# Changing an antibody Fv against Podoplea cytidine deaminase

Target, cytidine deaminase from Podoplea (possibly one domain of the protein): MSEAQDISSLPEEDQDLCLKSMEMRESAYCPYSKFSVGAALRCSDNSIVGGCNVENASYGLCICAERTAFVSAIASGQTEFKSIAVSADLKKDEFASPCGACRQFMAEFHPSLPIFLVRPDGKVKKTDLSKLLPLAFSPKSISLPF

Starting Fv, heavy (HC) and light (LC) variable domains: VH: QVQLQESGPGLVAPSQSLSITCTVSGFFLYDFRINWVRQPPGKGLEWLGMIYYSGNTKYNSALKSRLSISKDNSKSQVFLKMNSLHTDDTARYYCARGNEAKFDYWGQGTTLTVSS VL: DIVLTQSPASLSASVGETVTITCRASGNVVKKLAWYQQKQGKSPQLLVYYADDLADGVPSRFSGSGSGTQYSLKINSLQPDDFGSYYCQHLWRGPYTFGGGTKLEIK

Modelled complex:
């Protein structure tokens, strides 16, 4: 995981991705926790697909921003992805990282997916999925007859 | 320390255009949304529009044909332009910093009078 | 567009009383509702956001509540400095409309 840096110090395409993740927090449906999370997923054609968390009164049915971005992208015909930015507002100067369920979900599509963790004040940390979920269970980990 | 300050022409004739500048300090404009709100004399608050981090904009539905919001991140300035003014546009105009849940810092506002 | 209806439009109360101001939304705003205080000749100041979270520096005698389409601001032990106007605002998927306001006058 990198040191925190300003979004403005990133390559321009990565800046756009991070800013989109911040924008997507507006769409979050989170009346129970009031914890808004936005995500922005860079597809292989360089398009960006947004996502936001959607809560349910039964918390086991909640879906995270990362997963909403992926399912939206897949539903629109995208199958390969370059990177994801995730934005959430934790108290103090903390960075929110994906939960374990979201890490495993993303590993299906890209086990080493680059990840930007974005704070509302414009600070960002870079990491990747292989660091957050080492030895992830994935299609490549299983010799399946597909 | 977060501060926002509006500056504008004060008095404008009907049918002319308005340009008001919001100058910010204590935060990097690139990282925040800026909203415009007006308040006619003796009346309530009316949201006019906002500019996102990216430069994308969203406007009050009734006024959007006359409004334009832009910014210059390097100058820490946000601009409100309104065309085709009429006397009902007389109000105090505010800029405010916000996020998806609140407008936490407001400028002092600047008064616009539209009068011939 | 979501319309916010505040009531009452004006209210007189004595120091030490408890008052409640209500805000009804024409559609579900998912607790993305803020309250502002505006004293005569001053800019609005944030009191409450996300329906019930107090902004920094706001006395605990202020409290917000509500969900869905019904929201309230309660002021316990009214102080002389509390007179002025109060506005609700929703921040659910713009436009970010304000309520019509409530003028609080202290006897």
């Amino acid at each position: 995981m990198s040191e925190a840096q300003d979004i403005s110090s990133l390559p321009e395409e990565d800046q756009d991705l991070c800013l989109k993740s911040m924008e997507m927090r507006e769409s979050a449906y989170c009346p129970y926790s009031k914890f808004s999370v936005g995500a922005a997923l860079r597809c292989s054609d360089n398009s960006i697909v947004g996502g936001c968390n959607v809560e349910n009164a039964s918390y086991g049915l909640c879906i995270c921003a990362e997963r909403t971005a992926f399912v939206s992208a897949i539903a629109s015909g995208q199958t390969e992805f370059k990177s994801i930015a995730v934005s959430a507002d934790l108290k103090k100067d903390e960075f929110a990282s994906p939960c374990g369920a979201c890490r495993q979900f993303m590993a299906e599509f890209h086990p080493s997916l680059p990840i930007f963790l974005v704070r509302p004040d414009g600070k960002v940390k870079k990491t990747d999925l292989s660091k957050l979920l080492p030895l992830a269970f994935s299609p490549k980990s299983i010799s399946l007859p597909f | 320390q977060v501060q926002l300050q509006e500056s504008g022409p004060g008095l404008v004739a009907p049918s002319q255009s308005l340009s008001i500048t919001c100058t910010v300090s204590g935060f990097f404009l690139y990282d925040f949304r800026i909203n415009w709100v007006r308040q006619p004399p003796g009346k309530g608050l009316e949201w006019l529009g906002m500019i996102y981090y990216s430069g994308n904009t969203k406007y009050n539905s009734a006024l959007k044909s006359r409004l334009s919001i832009s910014k210059d991140n390097s100058k820490s300035q946000v601009f409100l332009k309104m065309n085709s003014l009429h006397t009902d546009d007389t109000a105090r105009y505010y800029c405010a910093r916000g996020n998806e849940a609140k407008f936490d810092y407001w400028g002092q506002g600047t008064t616009l009078t539209v009068s011939s | 567009d979501i319309v916010l209806t505040q009531s009452p439009a004006s209210l007189s109360a004595s120091v030490g009383e408890t008052v409640t101001i209500t805000c009804r939304a024409s559609g579900n705003v998912v607790k993305k509702l803020a309250w502002y205080q505006q004293k005569q000749g001053k800019s609005p100041q944030l009191l409450v956001y996300y329906a019930d979270d107090l902004a920094d520096g706001v006395p605990s005698r202020f409290s917000g509540s509500g969900s869905g389409t019904q929201y309230s601001l309660k002021i316990n032990s009214l102080q002389p400095d509390d007179f002025g106007s109060y506005y609700c605002q929703h921040l659910w998927r713009g436009p970010y409309t304000f309520g019509g306001g409530t003028k609080l006058e202290i006897k």

The site centres on a helical stretch of the target, Leu19 to Ser27, and the loop that follows it through Lys34. A second loop contributes Asp121. Binder residues are labelled HC or LC, and unlabelled residues belong to the target. Numbering is sequential along each chain and follows no antibody scheme.

At the start, the HC covers the helix, with HC Arg33 and HC Lys58 forming salt bridges to Glu26, and HC Glu100 to Arg25. The LC lies along the loop, where LC Asp52 and LC Asp53 pair with Lys34. All structures and outcomes here come from computational prediction, and none is measured.

## Step 1: HC R33H

This change is expected to reduce affinity sharply. HC Arg33, in CDR-H1, lies against Glu26 and pairs with its charge. With histidine, the complex cannot be modelled reliably, so there are no new contacts to compare. A rigid ring may fit poorly where the flexible arginine sits, and the result does not show that the charge itself is required. The starting design remains the incumbent, meaning the best so far.

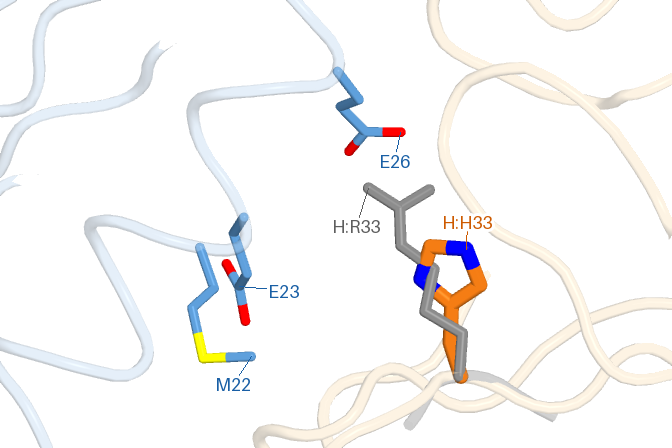
HC R33H near target Met22, Glu23 and Glu26, with the old side chain in gray, the new one in orange and target residues in blue. Throughout, dashed lines are the polar contacts of just the one model drawn; the discussion ignores those that don't recur across predictions.

## Step 2: LC W92Y

The variant ranks lower and is dropped. LC Trp92, in CDR-L3, rests on Ala28 and Tyr29, whereas tyrosine only grazes Glu26 and Ala28. The broad indole probably covers this loop better than a single ring can. A new contact between HC Tyr30 and Ile7 does not make up the difference.

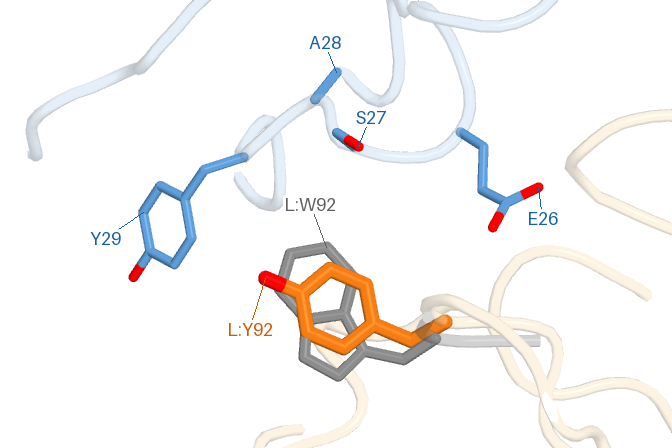
LC W92Y beside target Glu26, Ser27, Ala28 and Tyr29.

## Step 3: HC Y30R/HC N56L/LC D53E

Together these give a poorer predicted binder. In the incumbent, HC Tyr30 leans on Leu19, HC Asn56 brushes Glu23, and LC Asp53 pairs with Lys34. The variant has no dependable pose. Placing a charge beside a leucine, or a hydrophobic group beside a glutamate, could be costly, but the three effects cannot be separated. None of the changes is kept.

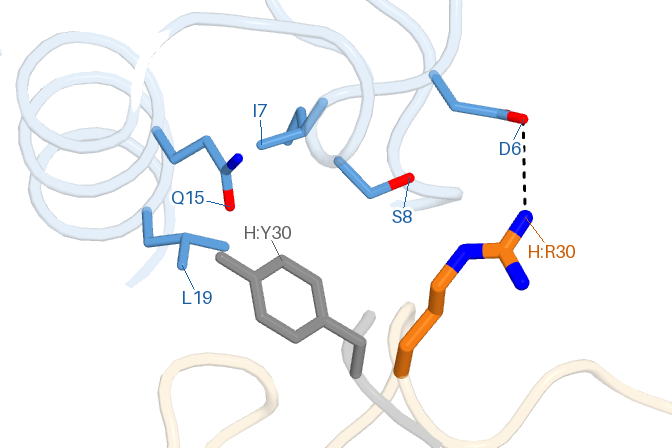
HC Y30R with target Asp6, Ile7, Ser8, Gln15 and Leu19.

## Step 4: HC R33F/LC V30A/LC D53G

This variant is expected to be a much weaker binder. It removes the side chains that form salt bridges from HC position 33 to Glu26 and from LC position 53 to Lys34. It also trims LC Val30, which sits against Tyr29 and Pro31. No trustworthy pose emerges. The ring at HC position 33 echoes step 1, although either LC change could share the blame. The incumbent stays.

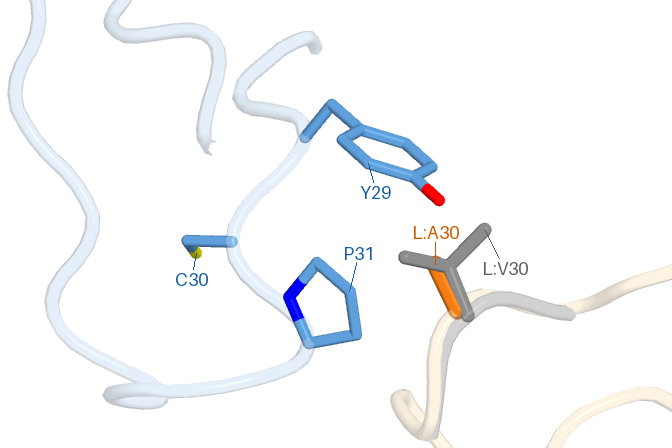
LC V30A, laid onto the earlier design's pose, with target Tyr29, Cys30 and Pro31.

## Step 5: HC N99G

Glycine here is expected to enhance affinity, and the variant becomes the incumbent. Neither residue at this CDR-H3 position holds a steady contact with the target. Elsewhere, HC Tyr30 gains packing against Ile7 and Ser8, while HC Arg33 and HC Glu100 lose theirs against Glu26. These shifts do not clearly explain the gain. Glycine allows backbone angles that other residues resist, so it may let the loop settle more comfortably.

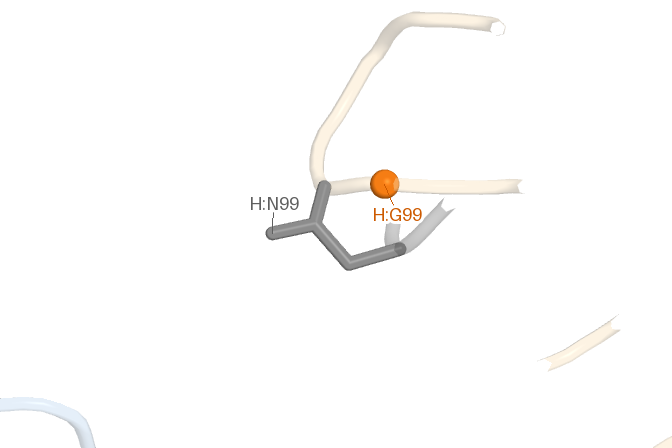
HC N99G, with no target residue close enough to be drawn.

## Step 6: HC D31Q/LC Y50R/LC D52V

The combination ranks far lower and is discarded. In the incumbent, HC Asp31 touches Asp121, LC Tyr50 lies along Lys34 with a backbone hydrogen bond, and LC Asp52 forms a salt bridge to the same lysine. The variant cannot be placed with confidence. Removing an acid and adding an arginine plausibly makes CDR-L2 less hospitable to Lys34, though no single change is isolated.

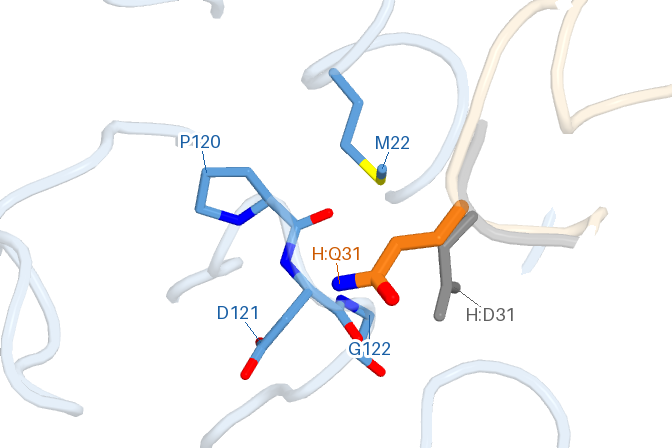
HC D31Q, superimposed on the earlier design's pose, with target Met22, Pro120, Asp121 and Gly122.

## Step 7: HC D31L

The result is a better predicted binder and the new incumbent. HC Asp31 sits against Asp121, one acid beside another. Leucine keeps that contact and extends it to Gly122. The likely benefit is an uncharged surface that covers more of this loop without repelling it. The gain comes even though HC Tyr30 loses its contacts with Ile7 and Ser8 and a hydrogen bond to Gln15.

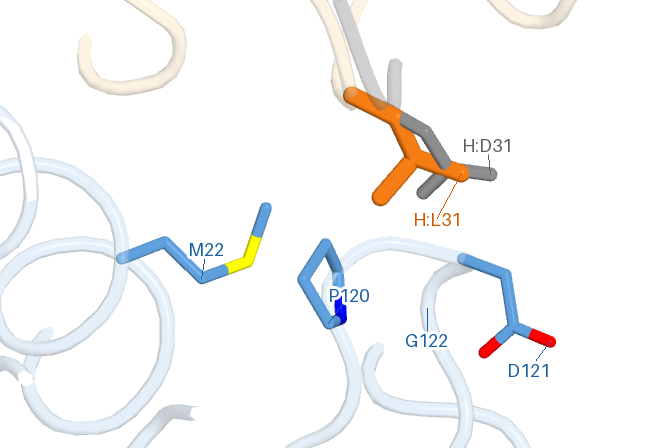
HC D31L with target Met22, Pro120, Asp121 and Gly122.

## Step 8: LC Y50E

The swap is expected to reduce affinity, so LC Tyr50 stays. Glutamate preserves both the packing and the backbone hydrogen bond with Lys34, but it forms no salt bridge, and LC Lys32 loses its hydrogen bond to the Glu26 backbone. With LC Asp52 and LC Asp53 already serving the target lysine, another acid may offer less than the aromatic ring does.

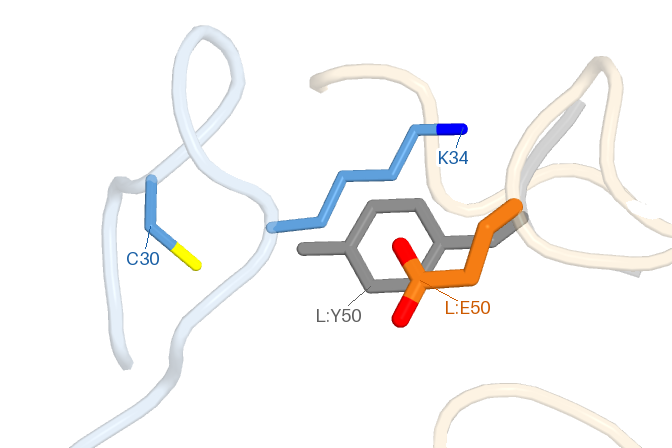
LC Y50E next to target Cys30 and Lys34.

## Step 9: LC R93L

The variant ranks about level with the incumbent, which is retained. LC Arg93 donates a hydrogen bond to the Ser27 backbone, whereas leucine simply rests against Ser27. One kind of contact appears to substitute for the other, suggesting that this CDR-L3 position does not need a positive charge.

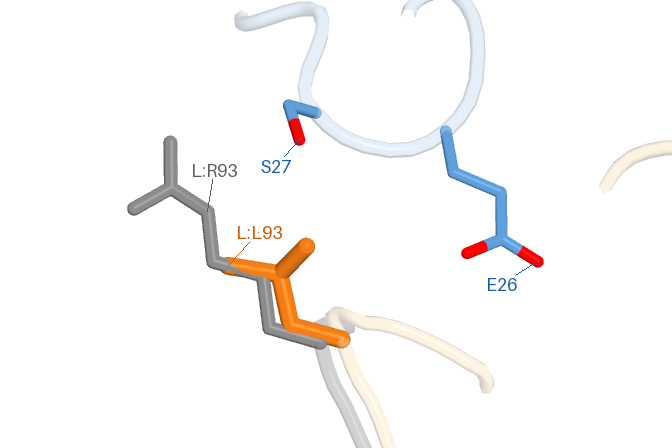
LC R93L alongside target Glu26 and Ser27.

## Step 10: HC Y53F

Predicted affinity is essentially unchanged. Both rings at this CDR-H2 position lie against Met22 and Glu23, so the hydroxyl seems to add little in this background. The incumbent keeps HC Tyr53.

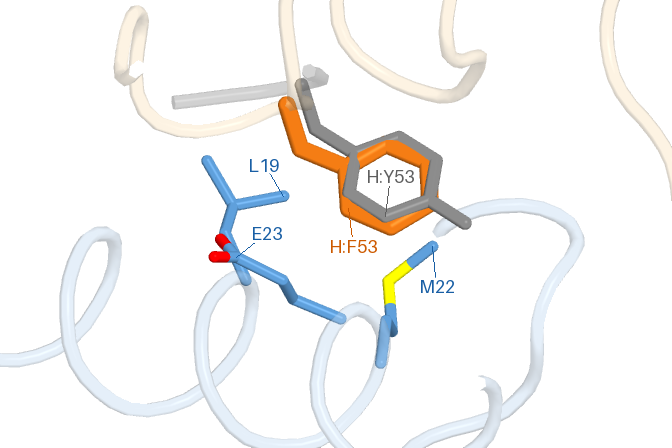
HC Y53F with target Leu19, Met22 and Glu23.

## Step 11: HC F32Y/HC R33I/HC S54T

This variant is expected to be a stronger binder, and all three changes enter the incumbent. HC Ser54 only skims Glu23, but threonine hydrogen-bonds to it and packs against Leu19, Lys20 and Glu23. Its added methyl group and retained hydroxyl plausibly suit this partly hydrophobic, partly charged face of the helix. HC Ile33 trades the salt bridge to Glu26 for packing against it. HC position 32 has no steady target contact before or after.

The surrounding hydrogen bonds also rearrange. Glu26 gains one from HC Tyr53 and a backbone bond with HC Glu100, while losing those from HC Tyr52 and LC Tyr96. HC Asn56 now bonds to Glu23, and HC Glu100 releases Ser36. No single change can take the credit, but the salt bridge from HC position 33 is evidently dispensable in this modelled setting.

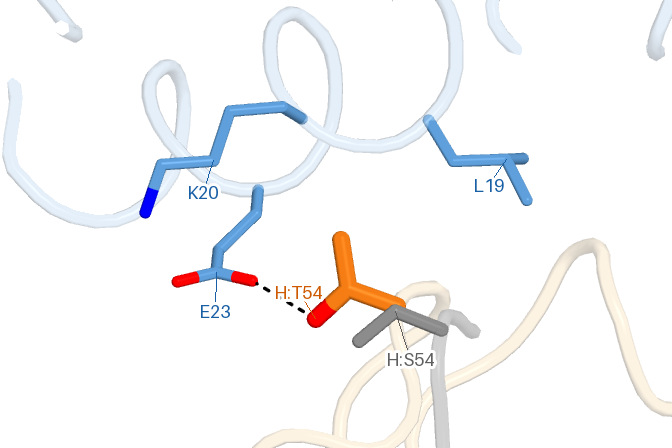
HC S54T beside target Leu19, Lys20 and Glu23.

## Step 12: HC F28P

The ranking holds about steady, and the change is not adopted. Neither phenylalanine nor proline makes a lasting target contact from this CDR-H1 position, which may be why such a large chemical difference matters so little.

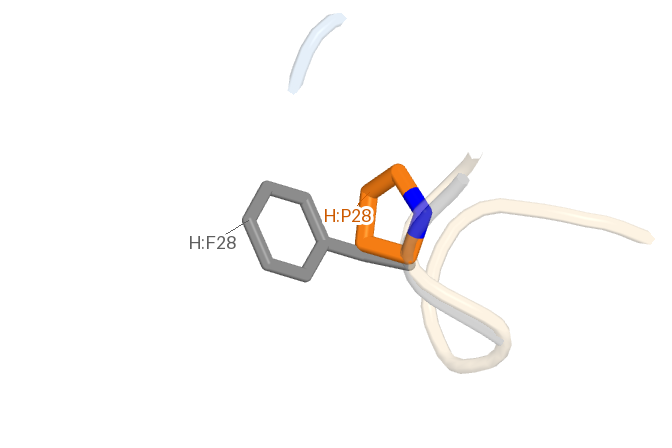
HC F28P, with no target residue near enough to appear.

## Step 13: HC Y52F

The variant is expected to bind about as well as the incumbent, which stands. Phenylalanine covers Glu23 and Glu26 just as HC Tyr52 does. The tyrosine's hydrogen bond to Glu26 has been absent since step 11, so its hydroxyl probably has little left to contribute. HC Glu100 also comes close to the like-charged Asp89, with no evident net penalty.

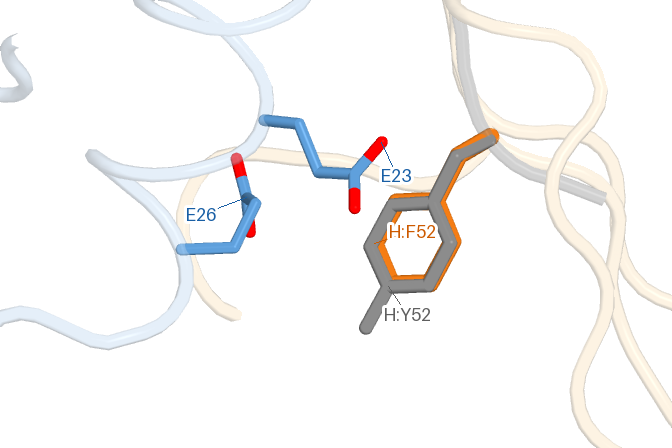
HC Y52F with target Glu23 and Glu26.

## Step 14: HC N56S

Serine gives a comparable predicted binder and is not carried forward. Like HC Asn56, it hydrogen-bonds to Glu23, although HC Thr54 loses its packing against that glutamate. Either small polar side chain seems adequate here.

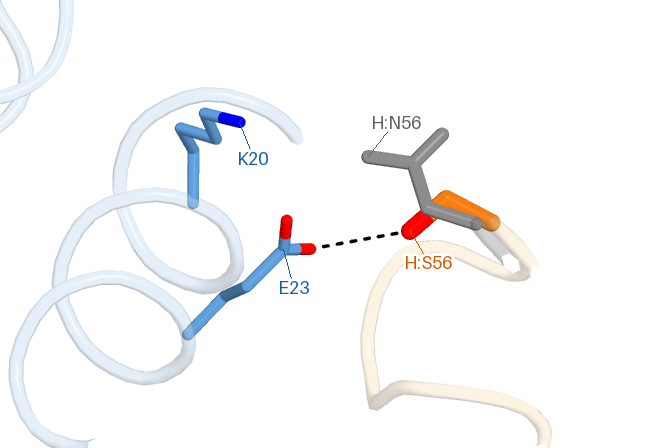
HC N56S near target Lys20 and Glu23.

## Step 15: HC L31I/HC G99D/LC D52E

These changes are expected to reduce affinity, leaving the incumbent in place. HC Ile31 retains the contacts with Asp121 and Gly122 and adds Met22. LC Glu52 keeps the salt bridge to Lys34 and also packs against it. HC Gly99 lightly touches Glu26, whereas aspartate makes no steady target contact.

Elsewhere, HC Ile33 loses its packing against Glu26, and HC Thr54 its packing against Lys20. HC Tyr53 switches its hydrogen bond from Glu26 to Arg25, HC Tyr52 regains its bond to Glu26, and HC Tyr30 touches Ile7. This mix of gains and losses does not settle the cause. A cost for replacing glycine would agree with step 5, but that change is not isolated here.

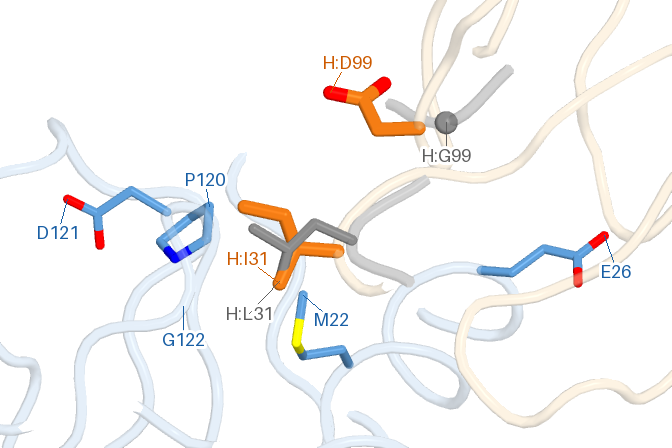
HC L31I/HC G99D with target Met22, Glu26, Pro120, Asp121 and Gly122.

## The best design

The incumbent from step 11 is the best overall. It carries HC D31L/F32Y/R33I/S54T/N99G with an unchanged LC, ranks far higher than the start, and has a confidently predicted interface.

Final sequence: VH: QVQLQESGPGLVAPSQSLSITCTVSGFFLYLYIINWVRQPPGKGLEWLGMIYYTGNTKYNSALKSRLSISKDNSKSQVFLKMNSLHTDDTARYYCARGGEAKFDYWGQGTTLTVSS VL: DIVLTQSPASLSASVGETVTITCRASGNVVKKLAWYQQKQGKSPQLLVYYADDLADGVPSRFSGSGSGTQYSLKINSLQPDDFGSYYCQHLWRGPYTFGGGTKLEIK

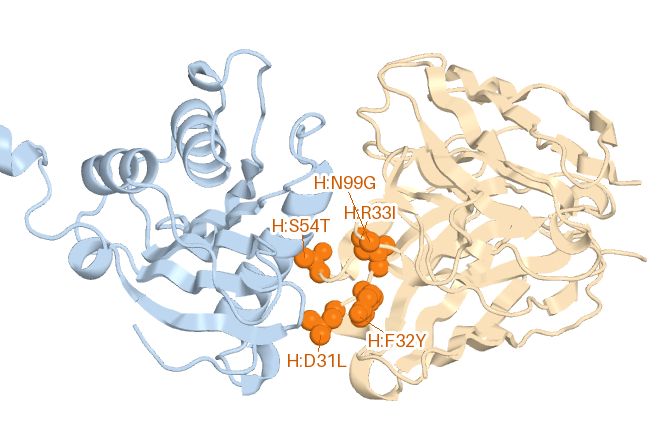
The whole final complex, with the target in pale blue, the binder in pale orange and side chains that differ from the start as orange spheres.

## What this target wants from a binder

Along the helix, the predictions favor packing combined with hydrogen bonds to Glu23 and Glu26. Aromatic rings at HC positions 52 and 53 cover this surface, and either can lose its hydroxyl at little cost. A small polar residue serves at HC position 56, while HC Glu100 pairs with Arg25. HC Ile33 and HC Thr54 are favored as part of a set with HC Tyr32. The changes supported on their own are leucine at HC position 31, facing Asp121 and Gly122, and glycine at HC position 99.

Along the loop after the helix, the predictions favor keeping the broad ring of LC Trp92 on Ala28 and Tyr29. The best design also retains hydrophobic LC Val30 against Tyr29 and Pro31, LC Lys32 bonded to the target backbone, and LC Tyr50, LC Asp52 and LC Asp53 around Lys34. HC position 28 and LC position 93 appear more tolerant.

The predictions argue against histidine at HC position 33, tyrosine at LC position 92, glutamate at LC position 50, and a binder aspartate facing Asp121. Phenylalanine at HC position 33 and removal of the acids around Lys34 also look unfavorable, though that evidence comes only from combined changes.